The target was a PEP-CTERM protein-sorting domain-containing protein from Pseudomonadota: MNKKLSVLGAAALAFSVNAEAAFVDLFTEVGFVEDNTADSTAVTATQNNIASIIGGFRDISVSLITDTNPGPNNAVSLDINSGVLNFSNDNGSGGEGLVQWNGQAGIQDLSVAGGFGLGLNAYDLGSKFSYTVLSLDLTQFDFTIEAYTDENTFTRVRLVTTSPGTEVINFADLENAALCGTSFGPILSVECGSSGNVNMSNLGALQSRLNINGAQVAVDLSIGPITTVPEPSVIGLVGMGLLAAGFAGKRRSNQGAFQA

The starting binder was a nanobody of 114 residues: QVQLVESGGGLVQAGGSLRLSCAASGSIFNQNTMGWYRQAPGKQRELVAAIDLFGDINYADSVKGRFTLSRDNAKNTVYLQMNSLKPEDTAVYYCNVRLINQYWGQGTQVTVSS

Computed backbone of the complex, before any changes:
């Protein structure tokens, strides 16, 4: 009669829970684009560094759209250096910025096939995106966080930020069809693809639009590194049960799930 | 390749109405920001109304309450209904779609006589 086994297979327990916070972009690879003409052509650039950029490539773009001060040298720029993304609009200038992570060199139009080269399970990196607004020179600023499996399977979240601070975006909220078409708190809108929400287990591309359509002039914004927060299942088996209980507690702060 | 064709401009007396149309080739209309801009002689091109990827519509302050932007996805067409027109609304009106670059129509003249 064997009552119990007191021996654990502890040797294999490597609780490979040494998983670290991964990154979307550490902003250590230098990048710069500037546009000083309100024309049809965006200014684009690509940076490559697998050690600091998800999928190895960052594609950036700026386009000057509004020029209410008809002087020379009005510009919009993205300047990425030393762990900071700076998005700057000169006085009288309103431009849109784009940052895209598509796993390949060259910015792509994500409304058509071909720009979905990440090919990764985002849950291997964590369960949330995390970023810090370092400075903002207006009372509010509109931007997007966009996650794509493909051109028809995606979630786009339009957010407003009103102050510096650290923000998180839950992967599960990006996959939640009940949020499609809603607006609440700092979430101005949630747009979902015609084939459904993004599948974060099959992430093809990420994108952020800054100052959508150049709607606000003279906007200056600084953002720190974009990282992921590890999922409790990466840390250990016991945490999975407690995580489910913790989700119930988060419902009281429902708007906090999209706090940008 | 995206092509945009505007129509519906013309001459109208102050207080009148016009409806501009922009027909697009292709199927990406509902996934991109698009709108109407206008340019009067000697002035910079300015936004009139735009609808973004989220379906949110932004109007210039000078046209709020008088102009209405709408989209018909079945026809790949967007409309600008312009009511209570003023001489100050006289301009060439351009349809716009934003992908990575911007694409513009050829423009349609709107002239509002006093």

The site was a mix of strands and loops. The binder's CDR2 lay across the strands carrying target R156, R158 and R209, CDR1 reached target S111 and N213, and CDR3 ran past target I65 and the loops around S40 and D109. I number each chain sequentially, without an antibody scheme.

Every structure here was predicted, and every verdict on binding was computed from those structures, with nothing measured. Each mutant was built on the best design so far, which I'll call the baseline, and compared with it.

## Mutant 1: Q31->R and D56->P

The model said that Q31->R with D56->P strengthened the interface with the target. In CDR1, glutamine 31 had simply rested against target S111. The longer arginine kept that contact and added hydrogen bonds to target N152 and the backbone of E151, while its own backbone bonded to target R156.

In CDR2, proline gave up the aspartate's salt bridge to target R158 and found no steady partner. Arginine's reach looked like the source of the gain, though proline might also have helped by stiffening its loop. Both substitutions entered the baseline.

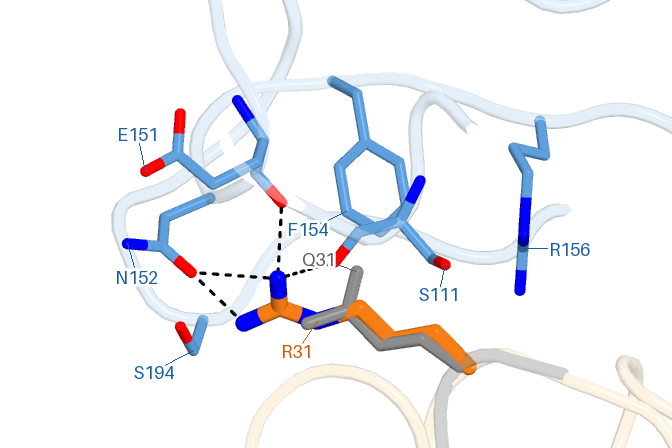
Q31->R near target S111, E151, N152 and R156, with the old side chain in gray, the new one in orange and target residues in blue. Throughout, dashed lines are the polar contacts of just the one model drawn; a bond that most other predictions lack is treated as absent in the text.

## Mutant 2: L53->G and F54->Y

Introducing L53->G and F54->Y brought a large decline in predicted binding. In CDR2, L53 had leaned on target R156 and R209, and F54 had lain across target T144, R156, V157, R158 and E191. The mutant could not be placed reliably. Glycine removed a side chain and probably loosened the loop, while tyrosine added a hydroxyl that may not have fitted. I couldn't separate the two, and the baseline stood.

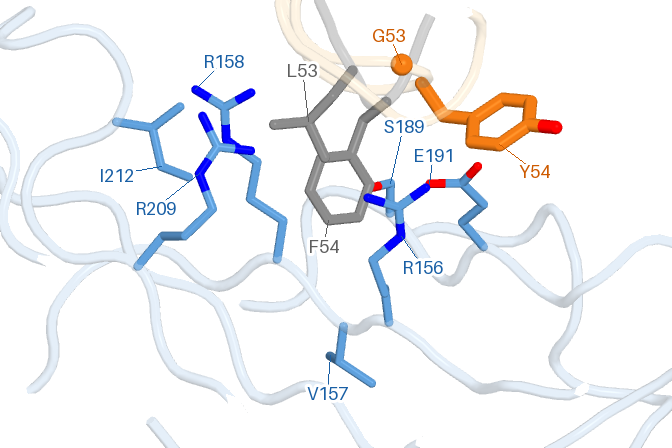
F54->Y and L53->G beside target R156, R158, E191 and R209.

## Mutant 3: R31->P and T33->I

Predicted binding with R31->P and T33->I worsened sharply, and no dependable complex emerged. Proline could supply neither the arginine's hydrogen bonds around target E151 and N152 nor a backbone NH. Isoleucine lacked the hydroxyl that suited binder T33 to bonding with target N213. Either loss in CDR1 could have mattered, and neither substitution was kept.

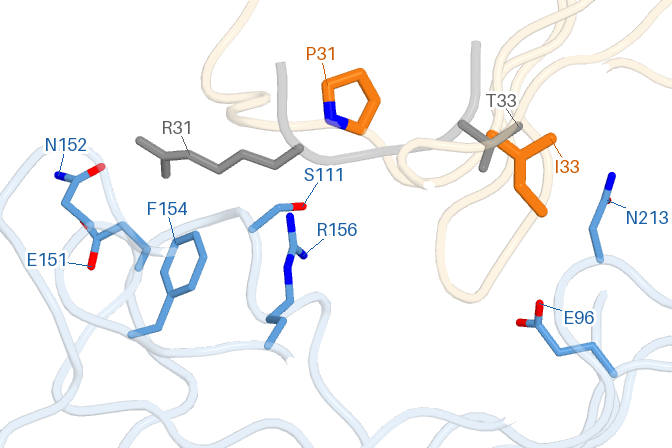
R31->P and T33->I near target S111, E151, N152 and N213.

## Mutant 4: N32->T and F54->R

What N32->T and F54->R did to modelled binding was weaken it severely. Binder N32 had hydrogen-bonded to target S111, a reach the shorter threonine may have lacked. Arginine at 54 would have put a positive charge where the phenyl ring had met target R156 and R158. Repulsion seemed plausible, but with no trustworthy pose it remained an inference. The baseline stayed.

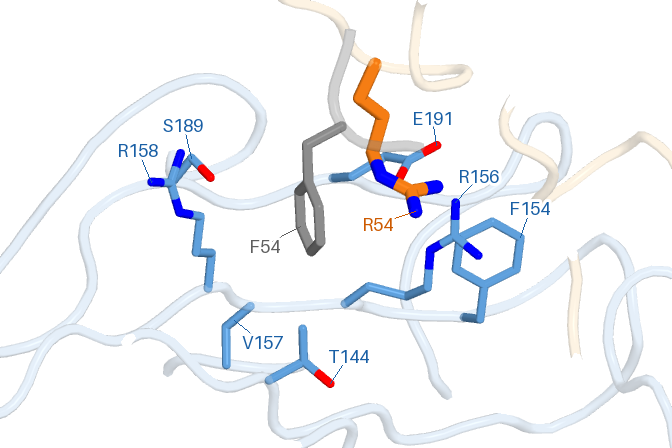
F54->R laid onto the baseline pose, near target T144, R156, R158 and E191.

## Mutant 5: R31->N and L99->F

The model said that R31->N with L99->F greatly weakened the interface, and it left the binder's position uncertain. Asparagine was polar but probably too short to reproduce the arginine's bonds to target E151 and N152. In CDR3, L99 had sat against target D109, where a rigid aromatic ring may have been too bulky. This pair was dropped.

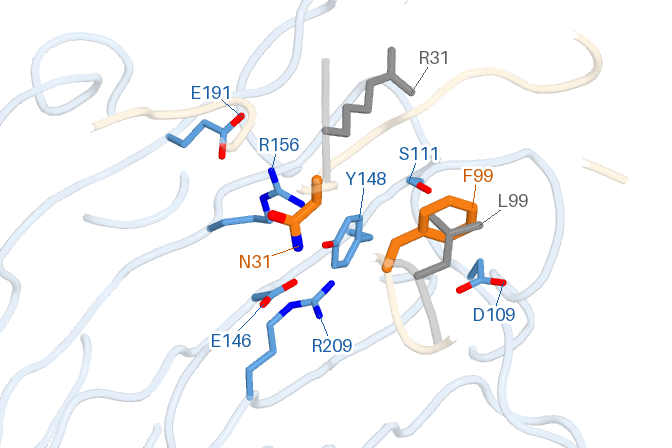
R31->N and L99->F laid onto the baseline pose, near target D109, S111 and R156.

## Mutant 6: D52->G and R98->Y

With D52->G and R98->Y came a steep fall in predicted binding. Binder D52 had only grazed target I212 and N213, although glycine there could have made CDR2 floppier. In CDR3, R98 had done two jobs, lying along target I65 and hydrogen-bonding to target N213, and a stiff tyrosine may have been unable to do both. No convincing pose was found, and the baseline was unchanged.

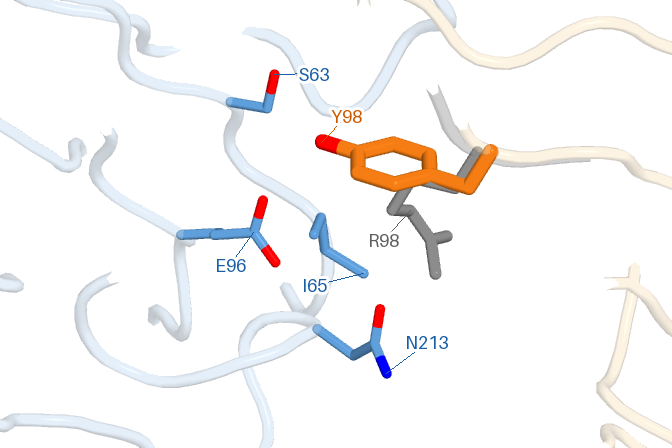
R98->Y laid onto the baseline pose, near target I65 and N213.

## Mutant 7: L53->V and I100->V

Predicted binding with L53->V and I100->V improved greatly, even though both side chains shrank. Valine 53 lost the leucine's contacts with target R156 and R209 and merely brushed R156 and E191. Valine 100, in CDR3, stayed against target I107 and kept its backbone bond to D109, but no longer nestled against Q108 or D109.

The pose also shifted. Binder T33 switched its hydrogen bond from target N213 to R209, framework Y37 bonded to target S40, and the backbone of binder A50 bonded to target N213. Binder N101 and Q102 lost their bonds to the backbones of target A42 and S40. My reading was that less bulk let the nanobody settle differently, though neither valine could take the credit alone. Both joined the baseline.

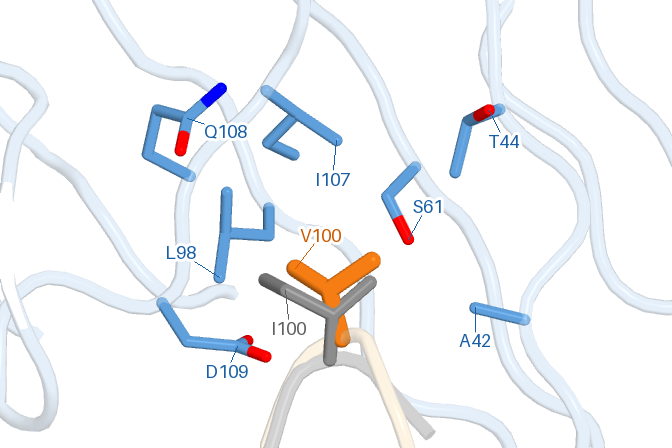
I100->V beside target I107, Q108 and D109.

## Mutant 8: I28->V and F54->I

What I28->V and F54->I did to predicted binding was weaken it. Position 28, in CDR1, stayed at the fringe, near target V112. Isoleucine 54 kept contact with target R156 and the backbone bond to R158, but lost the ring's spread over T144, V157, R158 and E191.

Binder P56 also slid from target R158 toward A215. I inferred that a hydrophobic side chain at 54 was not enough without the flat ring's breadth. The baseline remained.

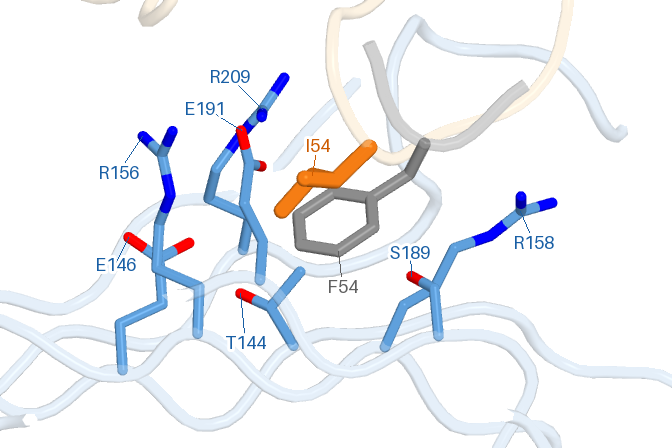
F54->I near target T144, R156, R158 and E191.

## Mutant 9: I57->T and L99->I

The model said that I57->T with L99->I strengthened the interface. Threonine 57 only skimmed target N213 and A215, as isoleucine had. Isoleucine 99, branching closer to the backbone than leucine, kept target D109 and added a hydrophobic contact with V112.

Binder N101 and Y103 also closed in on target D109, while binder T33 eased off target N213. The contacts pointed to a snugger CDR3, without isolating either substitution. Both were carried forward.

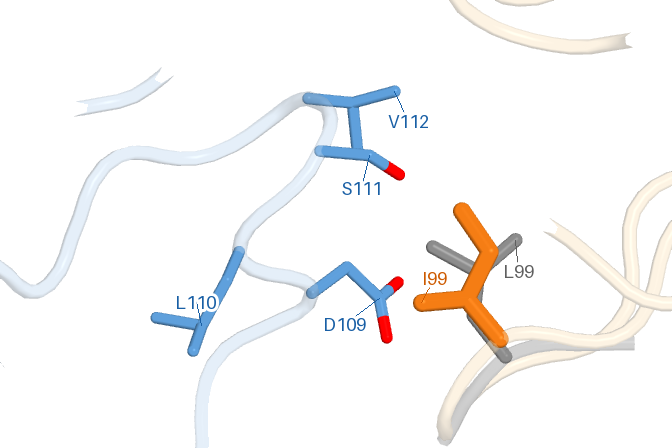
L99->I beside target D109 and V112.

## Mutant 10: D52->E and F54->K

Introducing D52->E and F54->K produced a large drop in expected binding, with no reliable placement. By now binder D52 formed a salt bridge with target R209 and touched I212. Glutamate kept the charge, but its extra carbon may have spoiled the geometry. Lysine at 54 removed the ring and would have brought positive charge toward the target's arginines. Neither was retained.

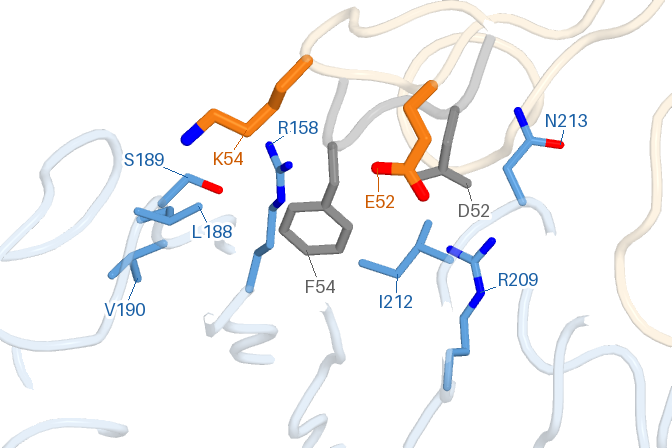
F54->K and D52->E laid onto the baseline pose, near target R158, R209 and I212.

## Mutant 11: T57->S and N58->G

Modelled binding with T57->S and N58->G became much worse, and the docking was uncertain. Binder T57 had hardly engaged the target. Its CDR2 neighbour N58, however, had hydrogen-bonded to target T66 and the backbones of N213 and G214. Glycine had no amide side chain to offer, which made it the likelier cause. The baseline stood.

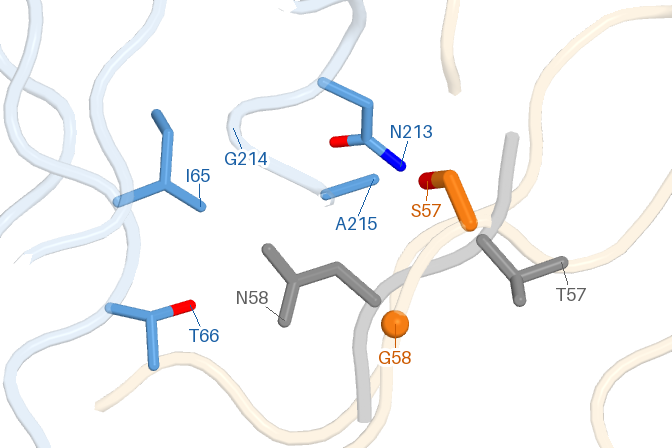
N58->G and T57->S laid onto the baseline pose, near target T66, N213 and G214.

## Mutant 12: P56->Q and N58->Y

What P56->Q and N58->Y did to predicted binding was weaken it greatly. Binder P56 had come to sit against target R158 and I212, with a backbone bond to N213. Glutamine gained a hydrogen bond to R158 but let go of the other two. Tyrosine 58 lay against target A215 and made none of the asparagine's bonds.

Binder R31 also lost packing with target S111 and E151, and binder T33 lost its bond to target R209. Extra contacts at binder V53 and F54 evidently didn't compensate, and the pair was set aside.

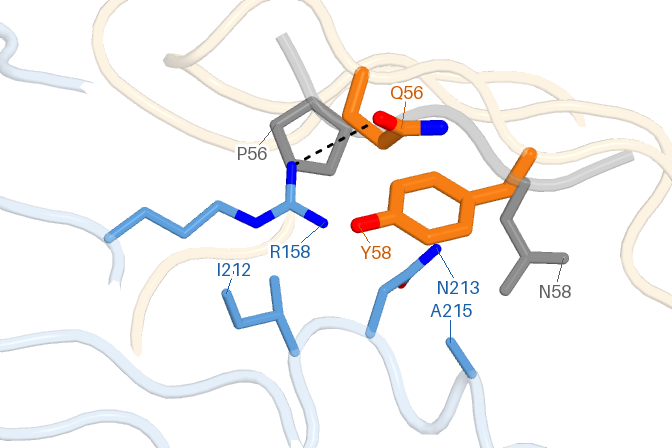
N58->Y and P56->Q near target R158, I212, N213 and A215, with the old binder laid onto the new pose.

## Mutant 13: R31->E and R98->K

The model said that R31->E with R98->K left the interface far weaker, and it settled on no credible arrangement. Binder R31 had been lying against target S111, E151 and F154, so glutamate would have brought a negative charge close to E151. Lysine 98 preserved the charge but lacked the branched tip with which arginine could bond to target N213. The baseline kept both arginines.

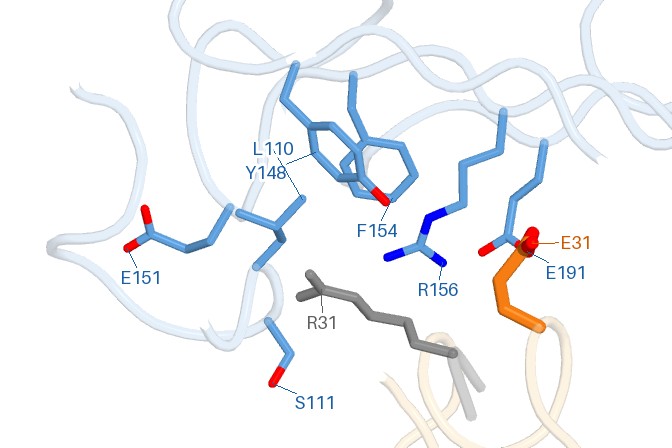
R31->E near target S111, E151, F154 and R156.

## Mutant 14: R31->D and Y103->R

Introducing R31->D and Y103->R gave a marked decline in predicted binding. Aspartate was short and acidic, probably a poor substitute for arginine near target E151. In CDR3, Y103 had both rested on and hydrogen-bonded to target D109. Arginine might have paired with that aspartate, but no reliable complex appeared to show it. Neither substitution went forward.

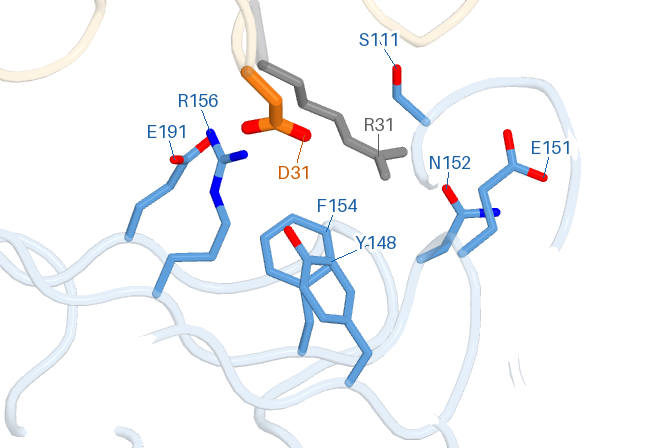
R31->D laid onto the baseline pose, near target S111, E151 and F154.

## Mutant 15: D52->H and N58->Q

Computed binding with D52->H and N58->Q worsened substantially. Histidine 52 still touched target I212 but lost the salt bridge to R209. Glutamine 58, a carbon longer than asparagine, bonded to target N213 and leaned on A215, yet missed T66 and G214.

Binder T33 and A50 also lost their bonds to target R209 and N213, although the backbone of binder I99 picked up R209. This polar network seemed to depend on both charge and length. The baseline stayed.

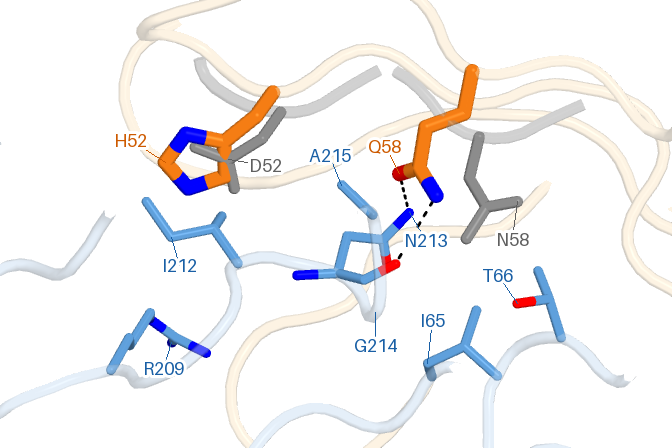
N58->Q and D52->H near target T66, R209, N213 and G214.

## Mutant 16: R31->P and P56->S

What R31->P and P56->S did to predicted binding was weaken it drastically, leaving no dependable pose. Proline at 31 again removed the arginine that reached target E151 and F154. Serine at 56 gave up the rigid ring that had sat against target R158 and I212. Either could have contributed, and both were discarded.

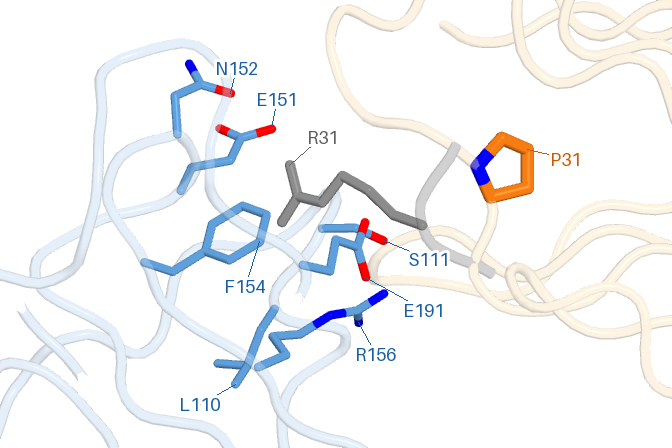
R31->P laid onto the baseline pose, near target S111, E151, F154 and R156.

## What this target wanted

The best design was mutant 9, carrying Q31->R, L53->V, D56->P, I57->T, L99->I and I100->V. Its interface was modelled with confidence, and its predicted binding was far better than the starting nanobody's.

Its sequence was: QVQLVESGGGLVQAGGSLRLSCAASGSIFNRNTMGWYRQAPGKQRELVAAIDVFGPTNYADSVKGRFTLSRDNAKNTVYLQMNSLKPEDTAVYYCNVRIVNQYWGQGTQVTVSS

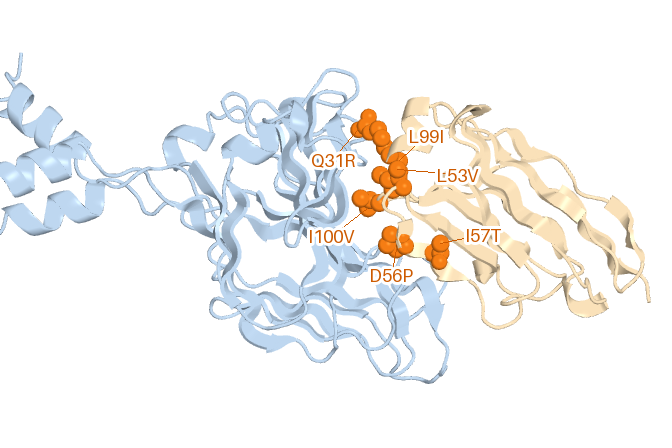
The whole final complex, with the target in pale blue, the binder in pale orange and side chains that differ from the start as orange spheres.

Substitutions always came in pairs, so each preference was an inference. In CDR1, the predictions favored a long, positive arginine at 31, reaching target E151 and F154, with small polar N32 and T33 bonding to target S111 and R209. In CDR2, they favored phenylalanine at 54 across the target's R156 to R158 strand, aspartate at 52 opposite target R209, proline at 56 against target I212, and asparagine at 58 bridging target T66 and the N213 loop.

In CDR3, they favored arginine at 98 along target I65, branched hydrophobic I99 and V100 against target V112 and I107, and N101 and Y103 bonding to target D109. Binder Y37 and Q102 held the target's S40 loop.

The predictions argued against proline, short or acidic residues at 31, positive charge at 54, glycine in CDR2, and even modest lengthening at 52 or 58. They also gave no general reward for bulk: the largest predicted gain came when positions 53 and 100 were trimmed together to valine.